The site on this target, a DUF177 domain-containing protein from the Bacteroidota/Chlorobiota group, sets exposed hydrophobic side chains beside an acidic loop and a mixture of other charges. A binder must cover the nonpolar surface while finding partners for the polar groups it shields from water.

Target sequence: MSSRKLPGITVWIAGMETGEREFDLHVESTEIPDLVAEYMSPIHVYGKVLKRGRKLHVTYTVSTIARLVCDRSVEEYDEQITVNTELNYVLDSDLFFQQKGLELDPDDVRGLRDDAQEIDITDDVRQDLVVALPMKRVAPQFRETELPREYTTPDSGSEIDERWASLQKIQLKK

Starting design, a 70-residue helical minibinder: NNYEFYARVLELIGEFREILPNQRELRFMLSILERMHREGYSIDEIDERMERFKEEVIRHGRRSFYRYFQ

Computed backbone of the complex, before any changes:
Amino acid sequence: MSSRKLPGITVWIAGMETGEREFDLHVESTEIPDLVAEYMSPIHVYGKVLKRGRKLHVTYTVSTIARLVCDRSVEEYDEQITVNTELNYVLDSDLFFQQKGLELDPDDVRGLRDDAQEIDITDDVRQDLVVALPMKRVAPQFRETELPREYTTPDSGSEIDERWASLQKIQLKK
Amino acid sequence: NNYEFYARVLELIGEFREILPNQRELRFMLSILERMHREGYSIDEIDERMERFKEEVIRHGRRSFYRYFQ
């Protein structure tokens, strides 16, 4: 009989004392239920859990590649996605049960059962990835051209680029 | 279908990012949108509700949005 956990993204906290523990997870996109189809590449989740008594502060970075369809050419292109997230928990079974079925203020501390062995961040990562998708989808080679009736030369071979922020300024125009 | 829904979601996220700059707030909004979609709301019905919600946030501040969907 296998003792494997169900699919998803979980952070192991069993036996953790006050202090810090790193986690470095690589998951296939198929391990995240209901993930939007743009994400078909492996997902890297790197982060830390800082435990102080019963309080747990989780920070992580999600990195992956989204396959997008260009609005102007209908061609597919890859976009590097990086999201940084912060989550706060407390080992408090009473709070955990009080919070069931409630929508929490995003800044509220989340209750975990006193005996929790892990933190499930699957839905958090899924939502991080959805809100990170760009609204305007223009392949890099077309971003300097406004009208399609002029001939444009595709500039293929784009790579991850530190100038990503300047391309966002162009996208925010409309 | 899911493509139409998420296309609209991305527009709403862009629109609401101006009044909900916190990523956690946008994720909360996403969870609400996904619930409405699962419950069979049309895109038009979602848009109507989100317009009323935007008015609520403008009038009563960002914090009121957490209670609007309770």

All structures and binding effects here are model predictions, untested by experiment. Each trial makes substitutions in the incumbent, the best binder so far, and is compared with it.

## Trial 1: R24E/L30F

R24E/L30F is expected to reduce affinity sharply, and the starting design remains the incumbent. On binder helix 2, R24 forms salt bridges with target E86 and D107, while L30 rests on target Q127, V130 and V131. The variant has no reliable pose. Charge repulsion and crowding are both plausible, but the trial cannot separate them.

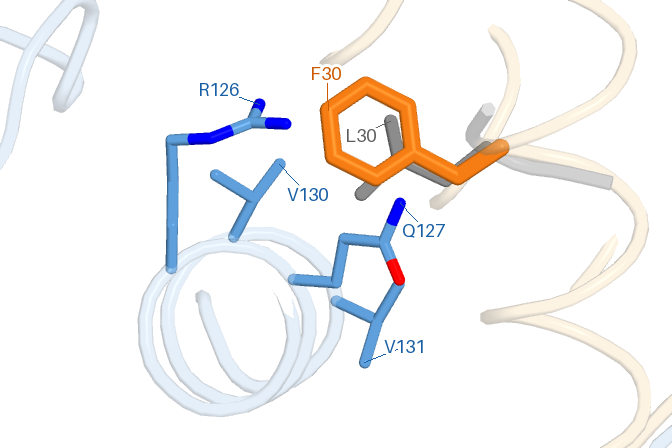
L30F near target R126, Q127, V130 and V131, with the old side chain gray, the new one orange and target residues blue. Here and below, any dashes link polar atoms that lie close in one sampled model; the text goes by what most predictions agree on, which may be fewer bonds.

## Trial 2: L30V

L30V should leave affinity about unchanged and is not kept. The shorter side chain retains target Q127 and V130 but loses V131. As the pose shifts, binder I13 gains contact with target V130, which may compensate.

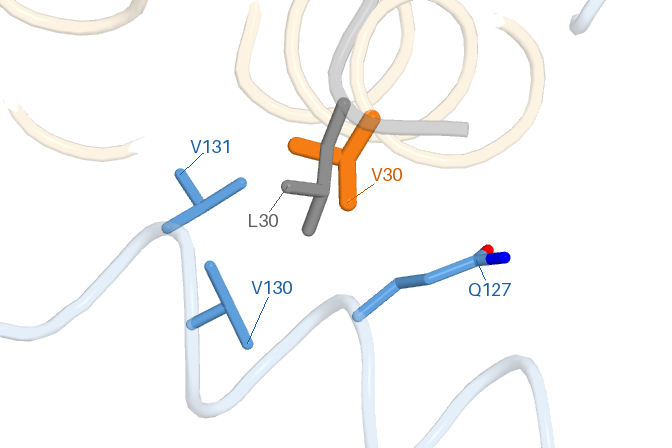
L30V beside target Q127, V130 and V131.

## Trial 3: Y6H/E11D/E34N

A large loss of affinity is expected from Y6H/E11D/E34N, which is discarded. In the incumbent, Y6 on helix 1 covers target V36 and V130, binder E11 touches target M135, and binder E34 pairs with target R126. The variant cannot be placed with confidence, and no single substitution can be blamed.

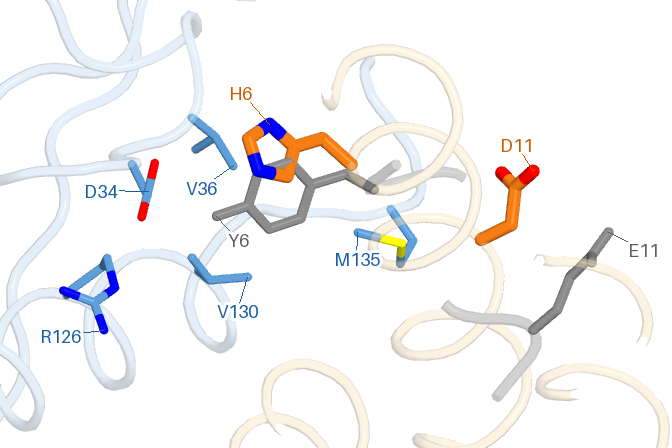
Y6H and E11D with target V36, R126, V130 and M135.

## Trial 4: R27F

R27F is expected to reduce affinity greatly and is rejected. Binder R27, on helix 2, forms salt bridges with target D124 and D128 and lies against Q127 and V131. Phenylalanine yields no dependable pose, probably because it leaves those carboxylates without a partner.

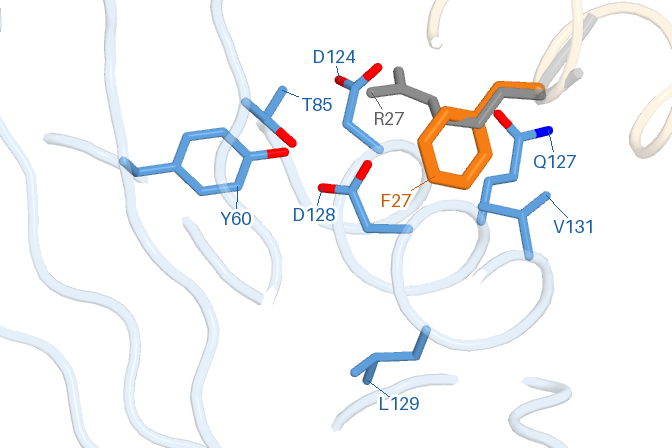
R27F, laid onto the earlier pose, near target D124, Q127, D128 and V131.

## Trial 5: R17L

With R17L, predicted affinity falls steeply, so the incumbent stands. Binder R17, on helix 1, hydrogen-bonds to the backbone of target V131. A leucine side chain cannot make that bond, which may explain why no convincing pose emerges.

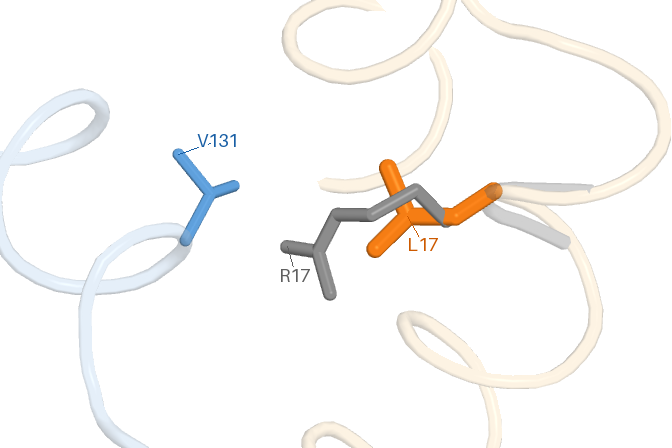
R17L, laid onto the earlier pose, near target V131.

## Trial 6: R35V

R35V has little expected effect on affinity and is not adopted. Binder R35, on helix 2, only grazes target E103, whereas valine settles against it. The pose shifts, bringing binder I13 onto target V130 but breaking the salt bridge from binder R63 to target D105.

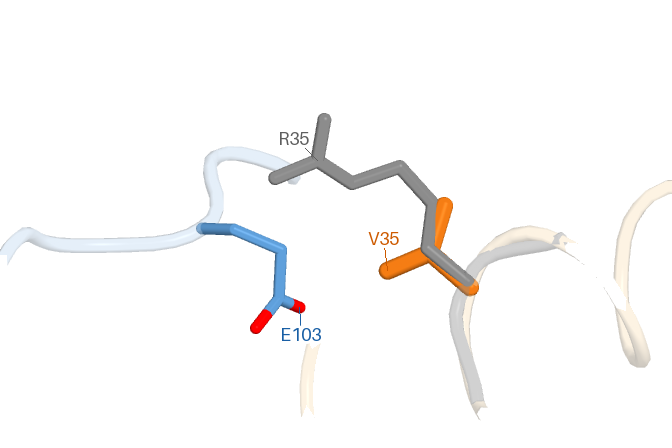
R35V beside target E103, with the old binder laid onto the new pose.

## Trial 7: R24M

R24M is expected to enhance affinity and becomes the incumbent. Methionine gives up the salt bridges to target E86 and D107 and instead lies against P106 and D107. In the shifted pose, binder R27 gains a hydrogen bond to target Q127, while binder R63 loses its pairing with target D105. Nonpolar contact with this loop can apparently replace the charge at position 24.

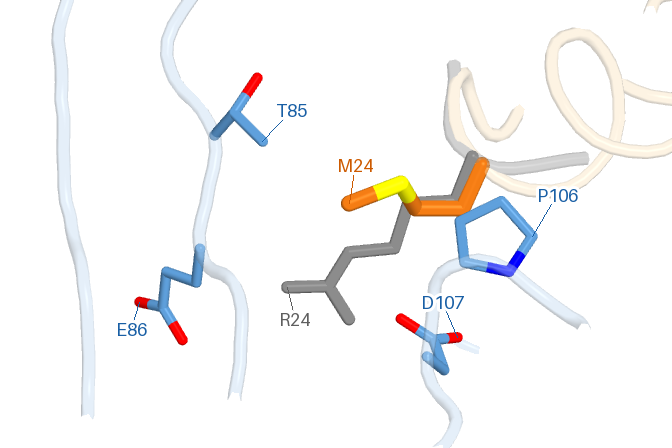
R24M near target E86, P106 and D107, with the old binder laid onto the new pose.

## Trial 8: L10W/M24R/M29L

Affinity is expected to rise with L10W/M24R/M29L, and all three are carried forward. On helix 1, L10 contacts only target L133. Tryptophan extends to M135 and R137 and hydrogen-bonds to the V130 backbone, as its large ring and indole NH allow. Restored binder R24 pairs with target D107, and position 29 makes no persistent contact before or after. The pose also shifts, so the contribution of W10 is not isolated.

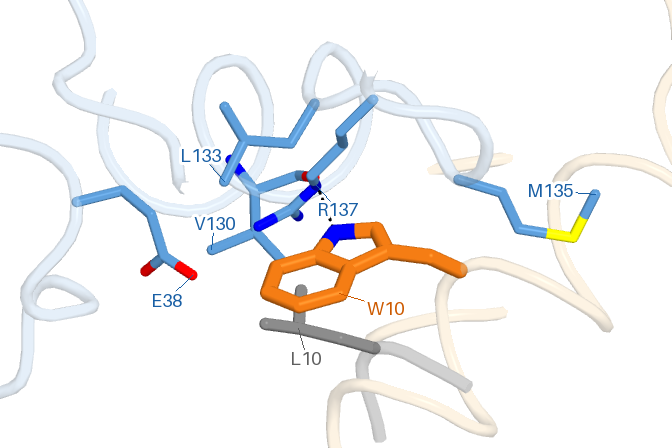
L10W among target E38, V130, L133, M135 and R137.

## Trial 9: R24M/E25D

R24M/E25D is expected to reduce affinity and is dropped. Binder M24 keeps target P106 but loses the D107 salt bridge, while the shorter D25 scarcely reaches P106. Binder W10 also loses its contacts with the target V130 backbone and M135. Since R24M alone is favored in trial 7, either E25D or the changed background may be responsible.

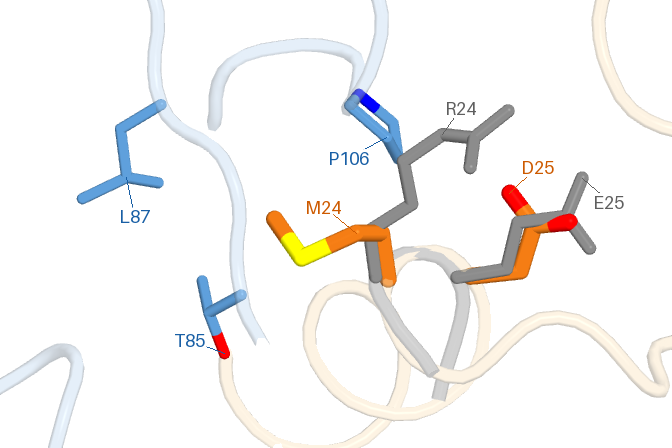
R24M/E25D near target T85, L87 and P106, with the old binder laid onto the new pose.

## Trial 10: E11D

Lower affinity is expected for E11D, which is set aside. Binder E11 lies against target M135, but aspartate, a methylene shorter, hardly touches it. The charge is the same, so reach probably matters here.

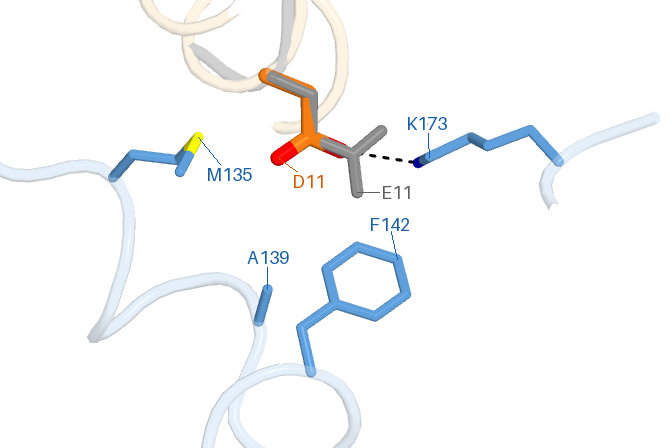
E11D near target M135, with the old binder laid onto the new pose.

## Trial 11: W10G

W10G is expected to reduce affinity, and tryptophan stays. Glycine loses the hydrogen bond to target V130 and the packing with L133, M135 and R137, leaving only a marginal M135 contact. Binder E11 loses target M135 too. The ring appears useful in this background, although glycine may also destabilize helix 1.

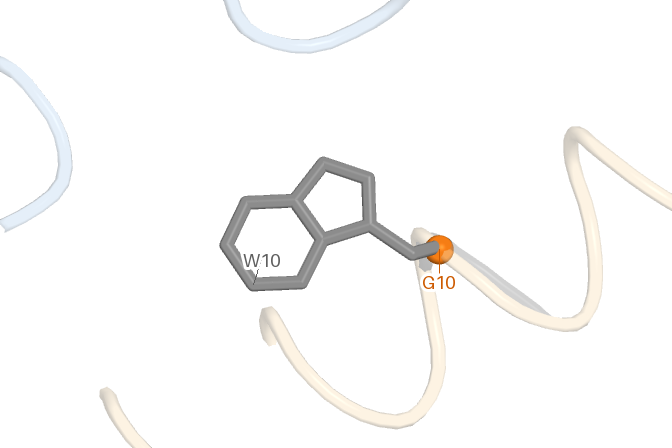
W10G, with the old binder laid onto the new pose and no target residue close enough to draw.

## Trial 12: E18P/S31R

E18P/S31R is expected to enhance affinity, giving a new incumbent. On helix 2, S31 merely brushes target Q127. Arginine is long enough to hydrogen-bond to Q127 and form a salt bridge with target E103, despite the nearby positive charge of target R110. Binder position 18 has no lasting target contact as either residue. The contacts point to R31, but a structural effect of proline cannot be excluded.

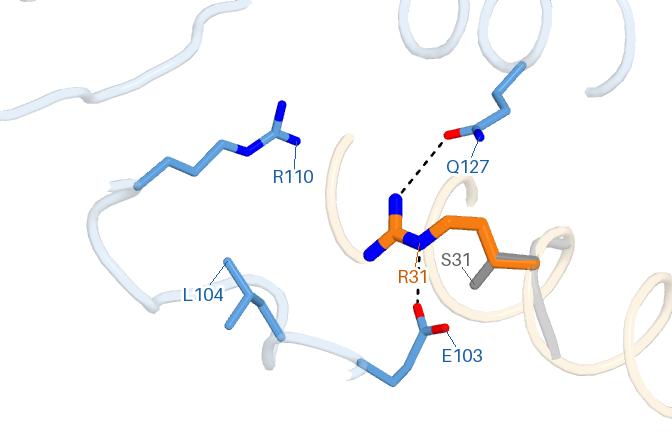
S31R among target E103, L104, R110 and Q127.

## Trial 13: F28R

A severe drop in affinity is expected from F28R, and it is rejected. Binder F28, on helix 2, lies across target E103 and P106, and the arginine variant has no trustworthy pose. Although this loop is acidic, it seems to need a flat, nonpolar partner here.

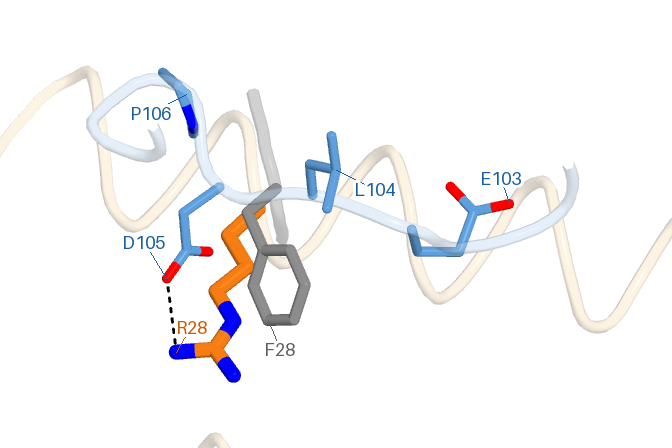
F28R beside target E103, L104, D105 and P106.

## Trial 14: I13T/Q23K/R35A

I13T/Q23K/R35A is expected to reduce affinity greatly and is not retained. Binder I13 contacts target V131, and binder Q23 lies on target V83 and T85 and hydrogen-bonds to D128. The variant has no reliable pose. Binder R35 is peripheral and tolerates valine in trial 6, making the other substitutions likelier causes.

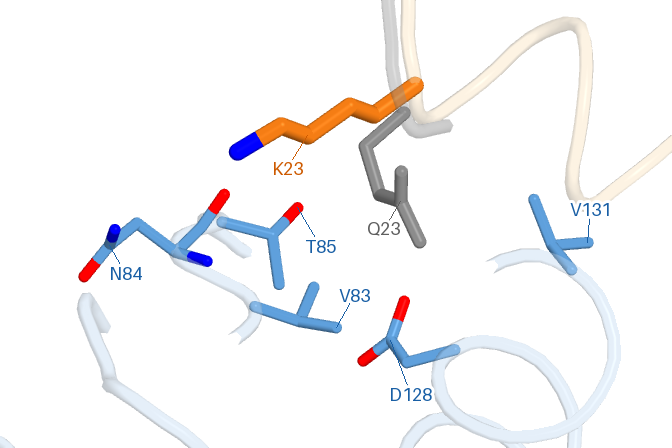
Q23K, laid onto the earlier pose, near target V83, T85, D128 and V131.

## Trial 15: W10G/Y66A

For W10G/Y66A, expected affinity is essentially unchanged, and the incumbent holds. Glycine again gives up the contacts of binder W10. On helix 4, Y66 covers target D105, P106 and D107 and hydrogen-bonds to D107, whereas alanine touches E103 and bonds to D105 through its backbone. New salt bridges, from binder R24 to target E86 and binder R35 to target E103, may offset the losses. The first also appears in trial 11, however, and the contacts do not fully explain the difference.

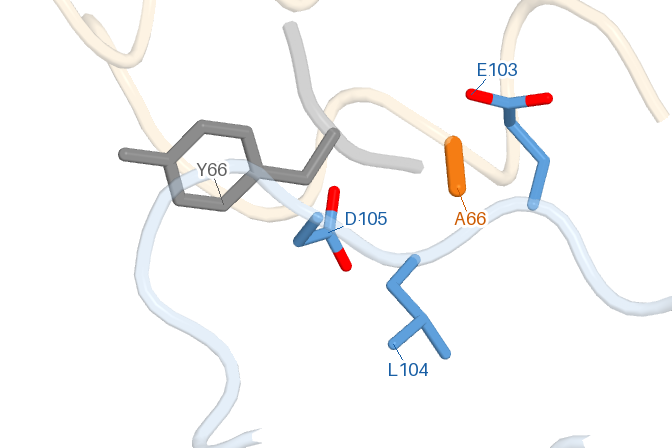
Y66A near target E103, L104 and D105, with the old binder laid onto the new pose.

## Trial 16: E34D/Y66N

E34D/Y66N brings a large expected reduction in affinity and is discarded. It shortens the binder acid that pairs with target R126 and removes the ring covering target D105 to D107. No credible pose results. Position 34 also changes in trial 3, with a similar outcome, but is never tested alone.

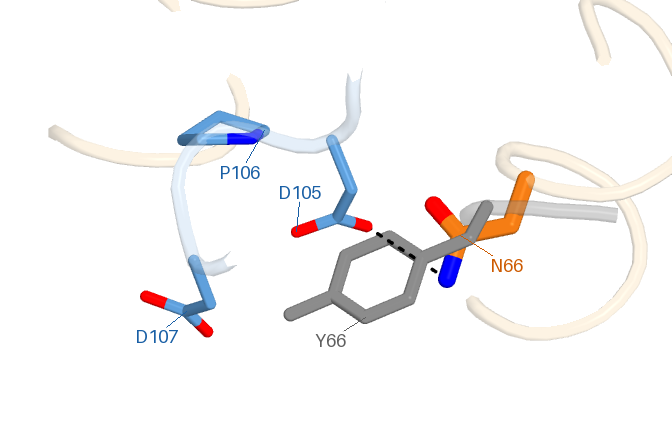
Y66N beside target D105, P106 and D107.

## Trial 17: Y66H

Y66H is expected to be neutral for affinity and is not kept. Histidine loses target P106 and D107 but stays against D105, hydrogen-bonding to it through side chain and backbone. Binder R24 gains a salt bridge to target E86, while binder Q70 loses its bond to target D105. These exchanges seem to balance.

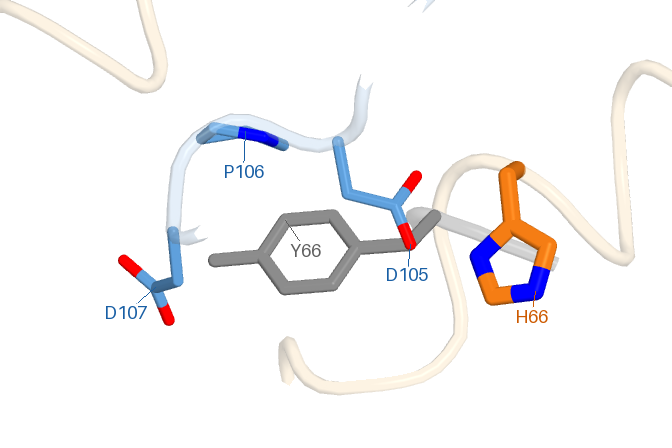
Y66H beside target D105, P106 and D107.

## Trial 18: F28K/Y66M

F28K/Y66M is expected to reduce affinity markedly and is rejected. Binder K28 leaves target E103 and P106 for a salt bridge with D105. Binder M66 contacts target E103 and D105 but loses P106 and D107. Together with trial 13, this suggests that positive charge cannot replace the ring at position 28, although Y66M may contribute.

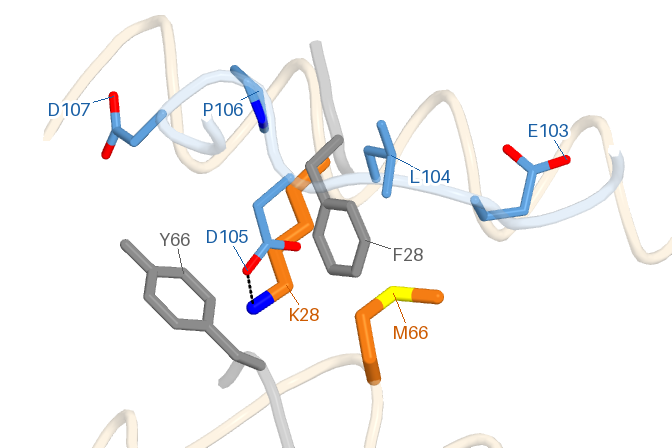
F28K/Y66M along the target loop from E103 to D107.

## The resulting design

The best design is the incumbent from trial 12. It differs from the start by L10W/E18P/M29L/S31R, has a confidently modelled interface and is expected to have much higher affinity.

Final sequence: NNYEFYARVWELIGEFRPILPNQRELRFLLRILERMHREGYSIDEIDERMERFKEEVIRHGRRSFYRYFQ

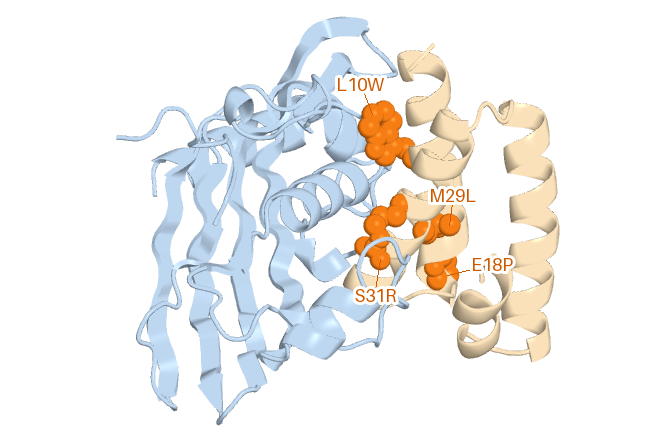
The final complex, with the target pale blue, the binder pale orange and side chains that differ from the start as orange spheres.

## What the predictions favor

Over the target's hydrophobic patch around V130, V131, L133 and M135, the predictions favor nonpolar coverage, supplied by binder Y6, W10, I13, L26 and L30. Position 30 tolerates valine, and the value of W10 depends on its background. Binder position 11 prefers the reach of glutamate, and position 17 appears to need a long hydrogen-bond donor such as arginine.

Positive charge is favored at specific places: binder R27 against target D124 and D128, and probably binder R31 between target E103 and Q127. Binder Q23 and E34 are worth preserving, though neither is tested alone. Against the target's acidic loop, binder position 28 favors phenylalanine, while position 24 accepts arginine or methionine depending on context. Binder positions 35 and 66 allow some variation.

The predictions argue against hydrophobic replacements for binder R17 or R27, against shortening E11, and against making position 28 basic simply because acids lie nearby.